# Designing an antibody Fv against a thermonuclease family protein

The target is a thermonuclease family protein from Georhizobium profundi: MITMLMTLPDCTGPNRAERGLTCLVDGDTGWESGRNWRYEGIDAPEISRPECEREKVLGHMATDRLRELMAGGYEIEWLDRSGRYGRELATIRLADGRDAGEVLIADGLAQRWPNEGNIWCGR

The starting Fv, with heavy chain (HC) and light chain (LC) each numbered sequentially: VH: QVQLVQSGAEVKKPGASVKVSCKASGYTFTVFGIGWFRQAPGQGLEWIGDIILFIRFINYNEIFKGKATMTADTSTNTAYMELSSLRSEDTAVYYCSRYDPVLGLDYWGQGTLVTVSS VL: DIQMTQRPDSLSASVGDRVTMSCKSSQSIYYSSLGKYSLTWYQQKPGQPPKLLIYWTSTRYSGVPDRFSGSGSGTDFTFTISSLQPEDIATYYCQNSYSLPRTFGQGTKVEIK

The predicted pose of the binder on its target:
Amino acid sequence: MITMLMTLPDCTGPNRAERGLTCLVDGDTGWESGRNWRYEGIDAPEISRPECEREKVLGHMATDRLRELMAGGYEIEWLDRSGRYGRELATIRLADGRDAGEVLIADGLAQRWPNEGNIWCGR
Amino acid sequence: QVQLVQSGAEVKKPGASVKVSCKASGYTFTVFGIGWFRQAPGQGLEWIGDIILFIRFINYNEIFKGKATMTADTSTNTAYMELSSLRSEDTAVYYCSRYDPVLGLDYWGQGTLVTVSS
Amino acid sequence: DIQMTQRPDSLSASVGDRVTMSCKSSQSIYYSSLGKYSLTWYQQKPGQPPKLLIYWTSTRYSGVPDRFSGSGSGTDFTFTISSLQPEDIATYYCQNSYSLPRTFGQGTKVEIK
Repeated sequence: MITMLMTLPDCTGPNRAERGLTCLVDGDTGWESGRNWRYEGIDAPEISRPECEREKVLGHMATDRLRELMAGGYEIEWLDRSGRYGRELATIRLADGRDAGEVLIADGLAQRWPNEGNIWCGR
Repeated sequence: QVQLVQSGAEVKKPGASVKVSCKASGYTFTVFGIGWFRQAPGQGLEWIGDIILFIRFINYNEIFKGKATMTADTSTNTAYMELSSLRSEDTAVYYCSRYDPVLGLDYWGQGTLVTVSS
Repeated sequence: DIQMTQRPDSLSASVGDRVTMSCKSSQSIYYSSLGKYSLTWYQQKPGQPPKLLIYWTSTRYSGVPDRFSGSGSGTDFTFTISSLQPEDIATYYCQNSYSLPRTFGQGTKVEIK
């Protein structure tokens, strides 16, 4: 049961800041104690508005992989900057010292940002 | 009609280097990755590393860092893997394979036997 | 690292027999949002490269005969040939497709009696 408390749930419902949620939206977006973060420098496949079914599958793979990495312990490194949607830019340091975003890239489940666009549908 | 065609067998002395090529055809080269593997006589498969072309990233198995160097030429759709400081235990068949994060390693080259002997 | 352990190391069977082999991962290879395990099976005939047969535990790759099947959950996986054919003489490998490093089981060699 204790290990279940370290596994982040998917984000659900509104008013996440007021609810103080800690949860994942997708492979590059989530919430930490009511703060909405966006992973700096990476771009994960979309789950909500994918351009194709393959992108949706890859998006779920990226999110699950990130969840597993974070379950081993993590720290949000806030950059004190906001992205284009007002989300706070951040990176995630894993307990073993790795950058979670670099692990996703190495797994083929994220690309560096900025980039030339969507690569997930065979373009 | 995806094909991966590798360069021919090599015989090398200890201390030399070898560069194996893997020419891809029948698909868009940059949309996938290329993984490299070896198989010593009578043994199983060992991962050397990947070139993940669609994100321009290279992974090396930790035990091959400093030993293997992987490159690719997108103008000829060819991937390369070079091994340095060869020893007799590097004698193996070396394979390239097409990599996709959803499907895995779905097409393989025919293999390149590298024999290292005194 | 995720270790893959196969059993048996070898087996011998007659044409038409049902053949089963196992693969165990040392850690979870589960994608919870997909409800699937990232476990792949390959066939390697003597003198040939490996050939992809099954991915995501149970999905047959294009062109693979339906006598080949896979199943499993948790860390325990099974590969089955429902009716062994002479051309199925090969070594079969399972592979962790979940995380790096890419790791294979040691193989199960299948022979005809």

Every structure and binding outcome here comes from prediction, not measurement.

## The light-chain loops

Step 1 combines LC Ser33 to Asp with LC Leu100 to Tyr. The serine rests against target His60 and hydrogen-bonds to target Asp64, while the leucine touches target Ala106. The pair is predicted to bind more weakly and is dropped. LC Asp33 gains a salt bridge to target Arg67 but sits near target Asp10 and Asp64, and LC Tyr100 makes a backbone hydrogen bond to target Asp107. Charge repulsion is a plausible cause, though neither replacement is tested alone.

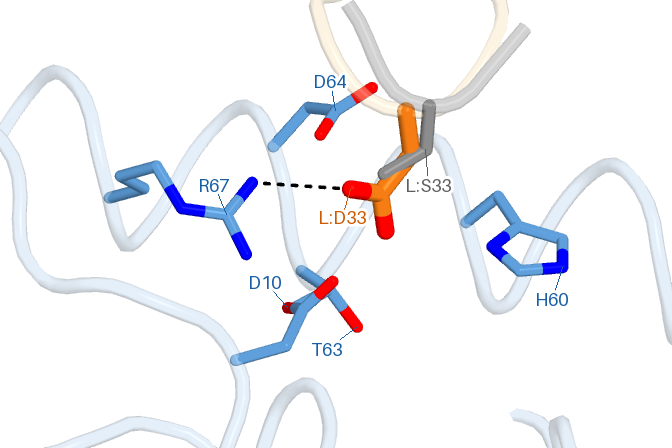
LC Ser33 to Asp near target Asp10, His60, Asp64 and Arg67, with the old side chain gray, the new one orange and target residues blue. The close-ups each come from a single predicted structure, whose polar contacts are dashed; the text goes by what most predictions agree on, which may be fewer bonds.

Step 2 changes LC Tyr61 to Ala, at a CDR-L2 position with no lasting target contact. This is a better predicted binder and becomes the running best. The alanine does not engage the target either, so contacts leave the gain unexplained.

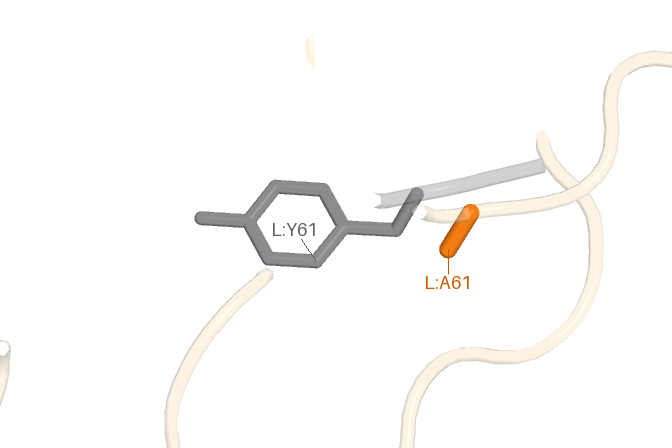
LC Tyr61 to Ala, with no target residue near enough to draw.

## The heavy-chain loops

Step 3 pairs HC Val31 to Ile with HC Tyr99 to Phe. The valine touches target Gly122, and the tyrosine hydrogen-bonds to the backbone of target Asp107. Predicted binding is about the same, so neither is kept. The isoleucine also reaches target Arg123, while phenylalanine, lacking the hydroxyl, only grazes Asp107. Either both effects are small or they cancel.

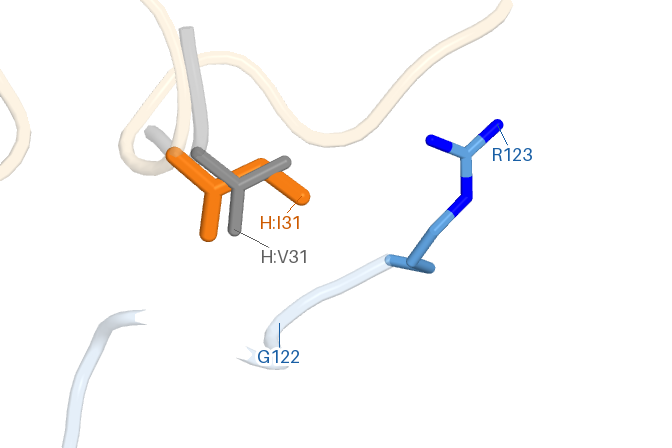
HC Val31 to Ile beside target Gly122 and Arg123.

Step 4 is HC Phe32 to His, where the phenylalanine has no consistent target partner. The result is a poorer predicted binder and is set aside. Histidine finds no partner either, and an added contact between HC Val102 and target Val57 does not explain the loss. Perhaps the more hydrophobic ring supports the shape of CDR-H1.

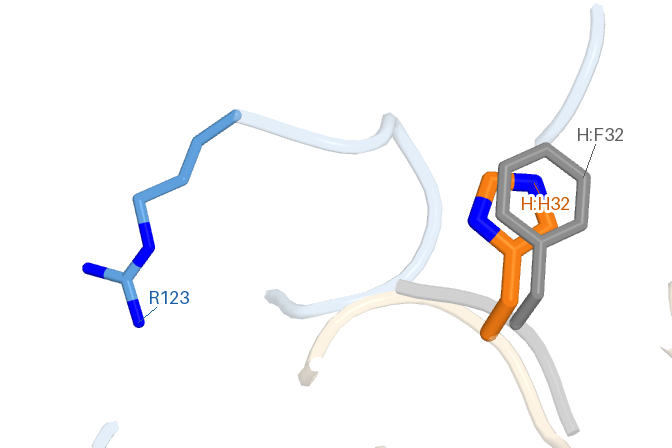
HC Phe32 to His, shown with target Arg123.

Step 5 makes two CDR-H2 replacements, HC Phe54 to Trp and HC Asn59 to Tyr. The phenylalanine lies against target Gly108 and Trp120, and the asparagine hydrogen-bonds to the backbone of target Ala106. This variant is predicted to bind far more weakly and is discarded. Tryptophan keeps Gly108 but touches target Ile119 instead of Trp120, while tyrosine meets Ala106 without the hydrogen bond. The lost bond, the extra bulk or both could be responsible.

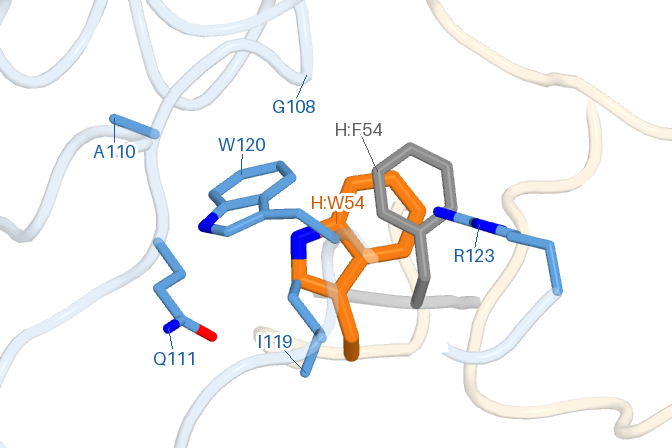
HC Phe54 to Trp among target Gly108, Ile119 and Trp120.

Step 6 tries HC Ile55 to Leu with HC Asp100 to Ser. The isoleucine contacts target Ile105 and Gln111, and the aspartate forms a salt bridge with target Arg54. A far poorer predicted binder results, so the running best stands. Leucine leaves Ile105 and picks up target Gly108, Ile119 and Trp120, while serine hardly reaches Arg54. Losing the charge pair is a likely cost, but the shifted packing may contribute.

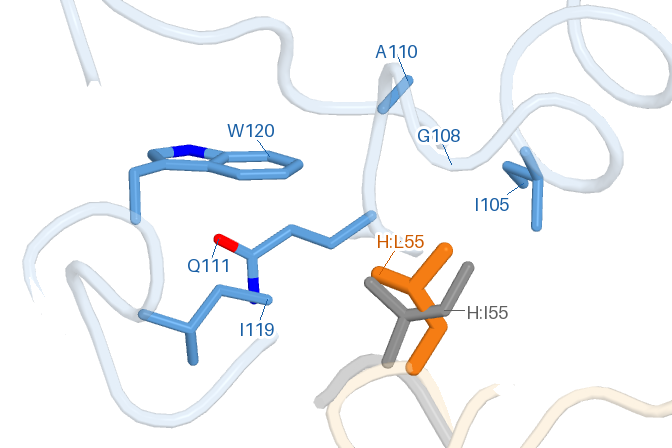
HC Ile55 to Leu amid target Ile105, Gly108, Gln111, Ile119 and Trp120.

## The CDR3 loops

Step 7 takes LC Leu100 to Gln, replacing the side chain that rests on target Ala106. Predicted binding is essentially unchanged, and leucine stays. Glutamine lies against target Asp107 and hydrogen-bonds to it through its own backbone, suggesting that this position need not be hydrophobic.

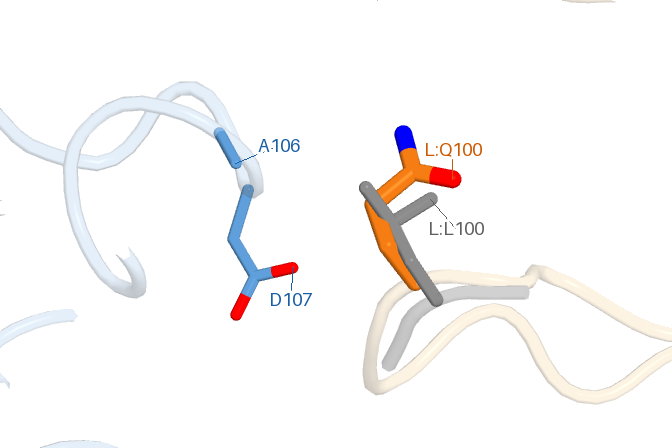
LC Leu100 to Gln next to target Ala106 and Asp107.

In step 8 the replacement is HC Pro101 to Tyr, where proline sits against target Leu58. The design is predicted to bind far more weakly and is not kept. It cannot be placed reliably on the target, so its contacts are unknown. A large ring may not fit here, or CDR-H3 may need proline's rigidity.

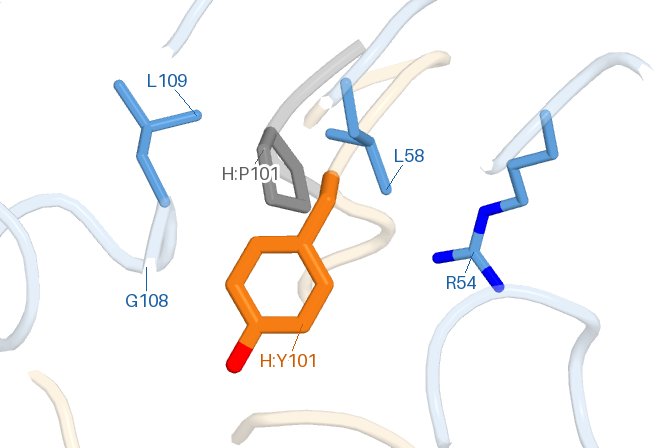
HC Pro101 to Tyr, shown with target Arg54, Leu58, Gly108 and Leu109.

Step 9 changes LC Tyr98 to Ser, at a ring that lies against target Arg65 and Glu68. This is a poorer predicted binder, so tyrosine remains. Serine only brushes target Arg65 and Asp107, and HC Val102 loses target Leu58. The small side chain probably cannot replace the broad surface a ring offers to arginine.

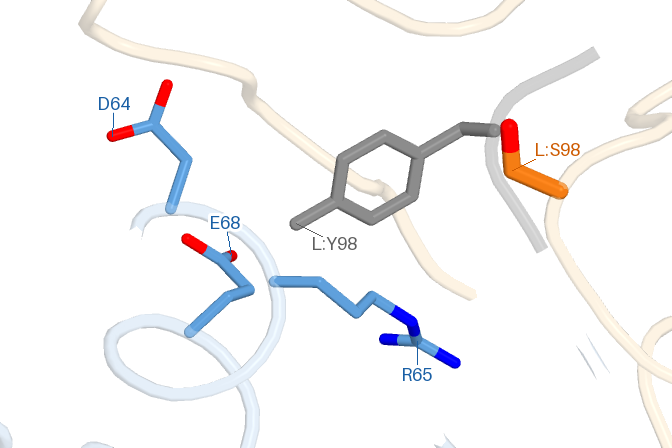
LC Tyr98 to Ser facing target Asp64, Arg65 and Glu68.

## CDR-L1 and the helix around target Asp64

Step 10 joins LC Tyr31 to Val with LC Lys36 to Glu. The tyrosine covers target Met61 and Asp64, whereas the lysine has no stable contact. Predicted binding is far weaker, and both are dropped. No dependable pose emerges, so lost aromatic packing and added negative charge in a loop facing Asp64 are only possible explanations.

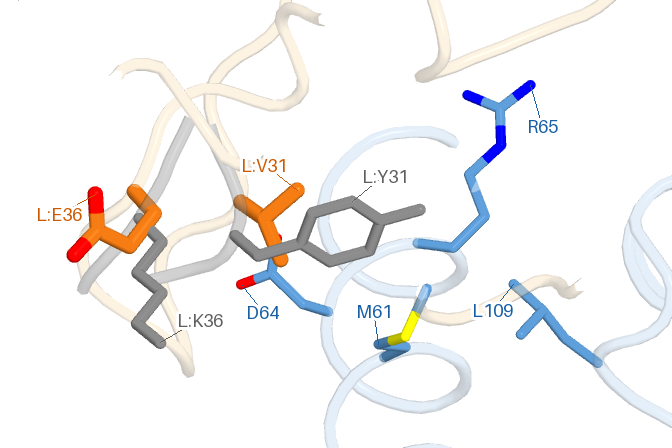
LC Tyr31 to Val and LC Lys36 to Glu, with target Met61, Asp64, Arg65 and Leu109.

Step 11 combines LC Tyr31 to Pro with LC Ser33 to Leu. Both old residues contact target Asp64, with the tyrosine also on target Met61 and the serine on target His60. The variant is a far poorer predicted binder and is discarded. Its placement is uncertain, but removing both the aromatic ring and the serine hydroxyl plausibly undoes the loop's fit to this helix.

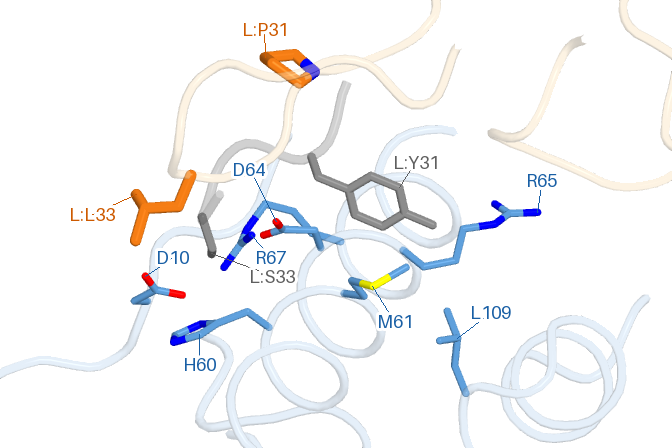
LC Tyr31 to Pro and LC Ser33 to Leu, overlaid on the earlier design's pose near target His60, Met61 and Asp64.

## Around target Ile105, Leu58 and the C-terminus

Step 12 introduces HC Val31 to Asp and HC Phe57 to His. The valine touches target Gly122, and the phenylalanine lies on target Ile105 and Ala106. The design is predicted to bind more tightly, and both replacements join LC Ala61 in the running best. Aspartate forms a salt bridge with target Arg123, while histidine keeps the old ring's partners. The charge pair is an appealing explanation, but its effect is not isolated.

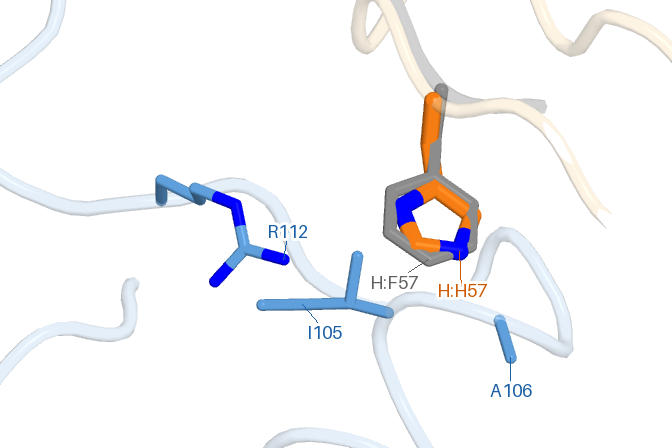
HC Phe57 to His by target Ile105, Ala106 and Arg112.

Step 13 brings HC Ile52 to Leu and HC Val102 to Ile. The former position skims target Ile105, Ala106 and Gly108, and the latter touches target Leu58. Together they give a better predicted binder, the new running best. HC Leu52 remains peripheral, while HC Ile102 spans target Arg54, Val57 and Leu58. Broader packing on that helix may explain the gain, though the leucine could contribute. HC Tyr99 loses its hydrogen bond to target Asp107, which therefore looks dispensable.

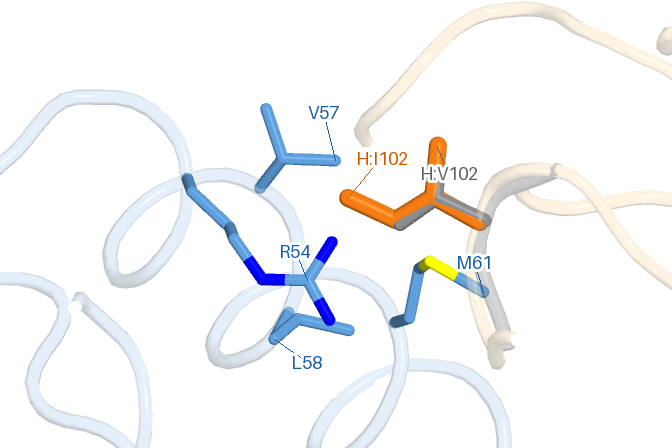
HC Val102 to Ile against target Arg54, Val57, Leu58 and Met61.

Step 14 is HC Ile55 to Val, at the contact with target Ile105 and Gln111. Predicted binding holds about level, and isoleucine is retained. The shorter valine keeps only Gln111, so reaching Ile105 from here seems optional. That points toward the lost salt bridge as the larger problem in step 6.

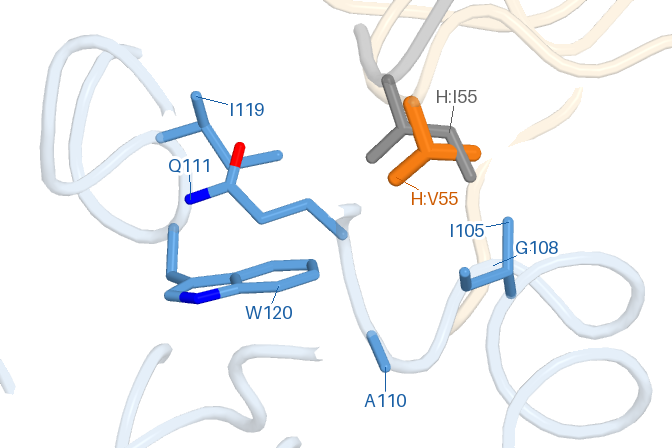
HC Ile55 to Val near target Ile105, Gln111 and Trp120.

Step 15 couples HC Asp31 to Gln with LC Tyr98 to His. The aspartate now hydrogen-bonds through its backbone to target Arg123, and the tyrosine rests on target Arg65. There is no clear change in predicted binding, so neither carries forward. Glutamine bonds to the backbone of target Gly122, while histidine keeps Arg65 and hydrogen-bonds to target Glu68. Unless the effects offset each other, HC position 31 needs no charge and a smaller ring suffices at LC position 98.

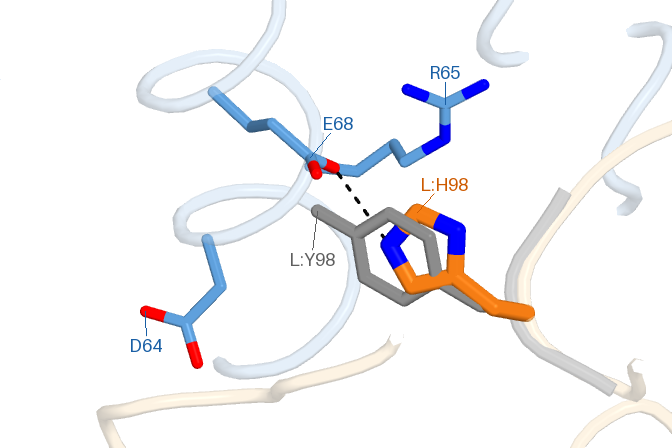
LC Tyr98 to His alongside target Asp64, Arg65 and Glu68.

Step 16 tests HC Phe32 to Gln with HC Leu52 to Val. In the running best, the phenylalanine contacts target Arg123, and the leucine lightly meets target Ile105, Ala106 and Gly108. The pair is predicted to bind more weakly and is left behind. Glutamine has no lasting contact, valine only grazes Gly108, and HC Asp31 and Asp100 lose their bonds to Arg123. As in step 4, the phenylalanine may be organizing its surroundings, although the valine could share the blame.

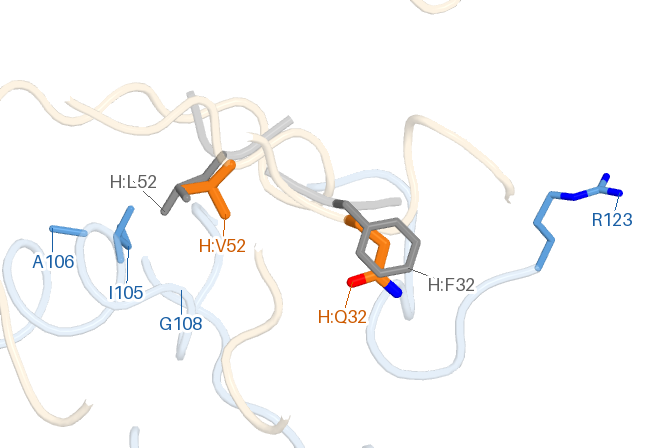
HC Phe32 to Gln and HC Leu52 to Val, with target Ile105, Ala106, Gly108 and Arg123.

## The whole interface

The overall best comes from step 13 and is predicted to bind far more tightly than the start. It carries LC Tyr61 to Ala, plus HC Val31 to Asp, Ile52 to Leu, Phe57 to His and Val102 to Ile.

Its sequence: VH: QVQLVQSGAEVKKPGASVKVSCKASGYTFTDFGIGWFRQAPGQGLEWIGDILLFIRHINYNEIFKGKATMTADTSTNTAYMELSSLRSEDTAVYYCSRYDPILGLDYWGQGTLVTVSS VL: DIQMTQRPDSLSASVGDRVTMSCKSSQSIYYSSLGKYSLTWYQQKPGQPPKLLIYWTSTRASGVPDRFSGSGSGTDFTFTISSLQPEDIATYYCQNSYSLPRTFGQGTKVEIK

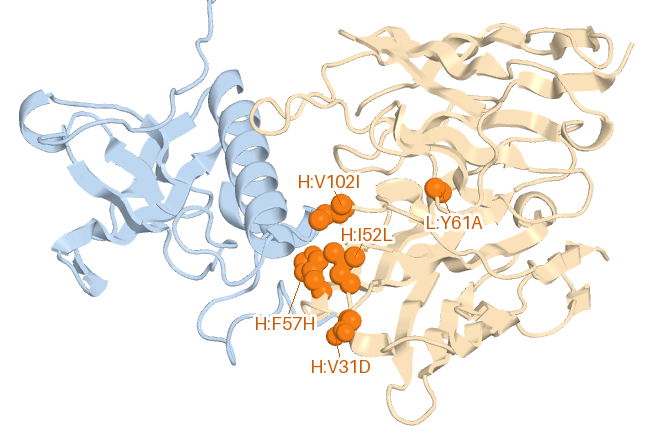
The final complex, with the target pale blue, the binder pale orange and side chains that differ from the start as orange spheres.

Along the target helix from Arg54 to Glu68, the predictions favor an acid at HC position 100, pairing with target Arg54 and also Arg123, followed by proline at 101 and a branched hydrophobe such as isoleucine at 102. They also favor rings at LC positions 31 and 98, with small hydrogen-bond donors, LC Ser32 and Ser33, facing target Asp64. Around target Ala106 and Trp120, the favored design keeps HC Phe54, a branched aliphatic residue at HC 55, a ring at HC 57 and the hydrogen bond from HC Asn59. Near target Arg123 it uses HC Phe32 and a polar residue at HC 31.

The predictions argue against added acids in CDR-L1, bulkier residues at HC 54, 59 and 101, polar replacements for HC Phe32, and removing the HC Asp100 charge or the rings at LC 31 and 98. Several of these cautions rest on paired replacements, so the firmest are those tested alone: keep HC Phe32, HC Pro101 and a ring at LC 98.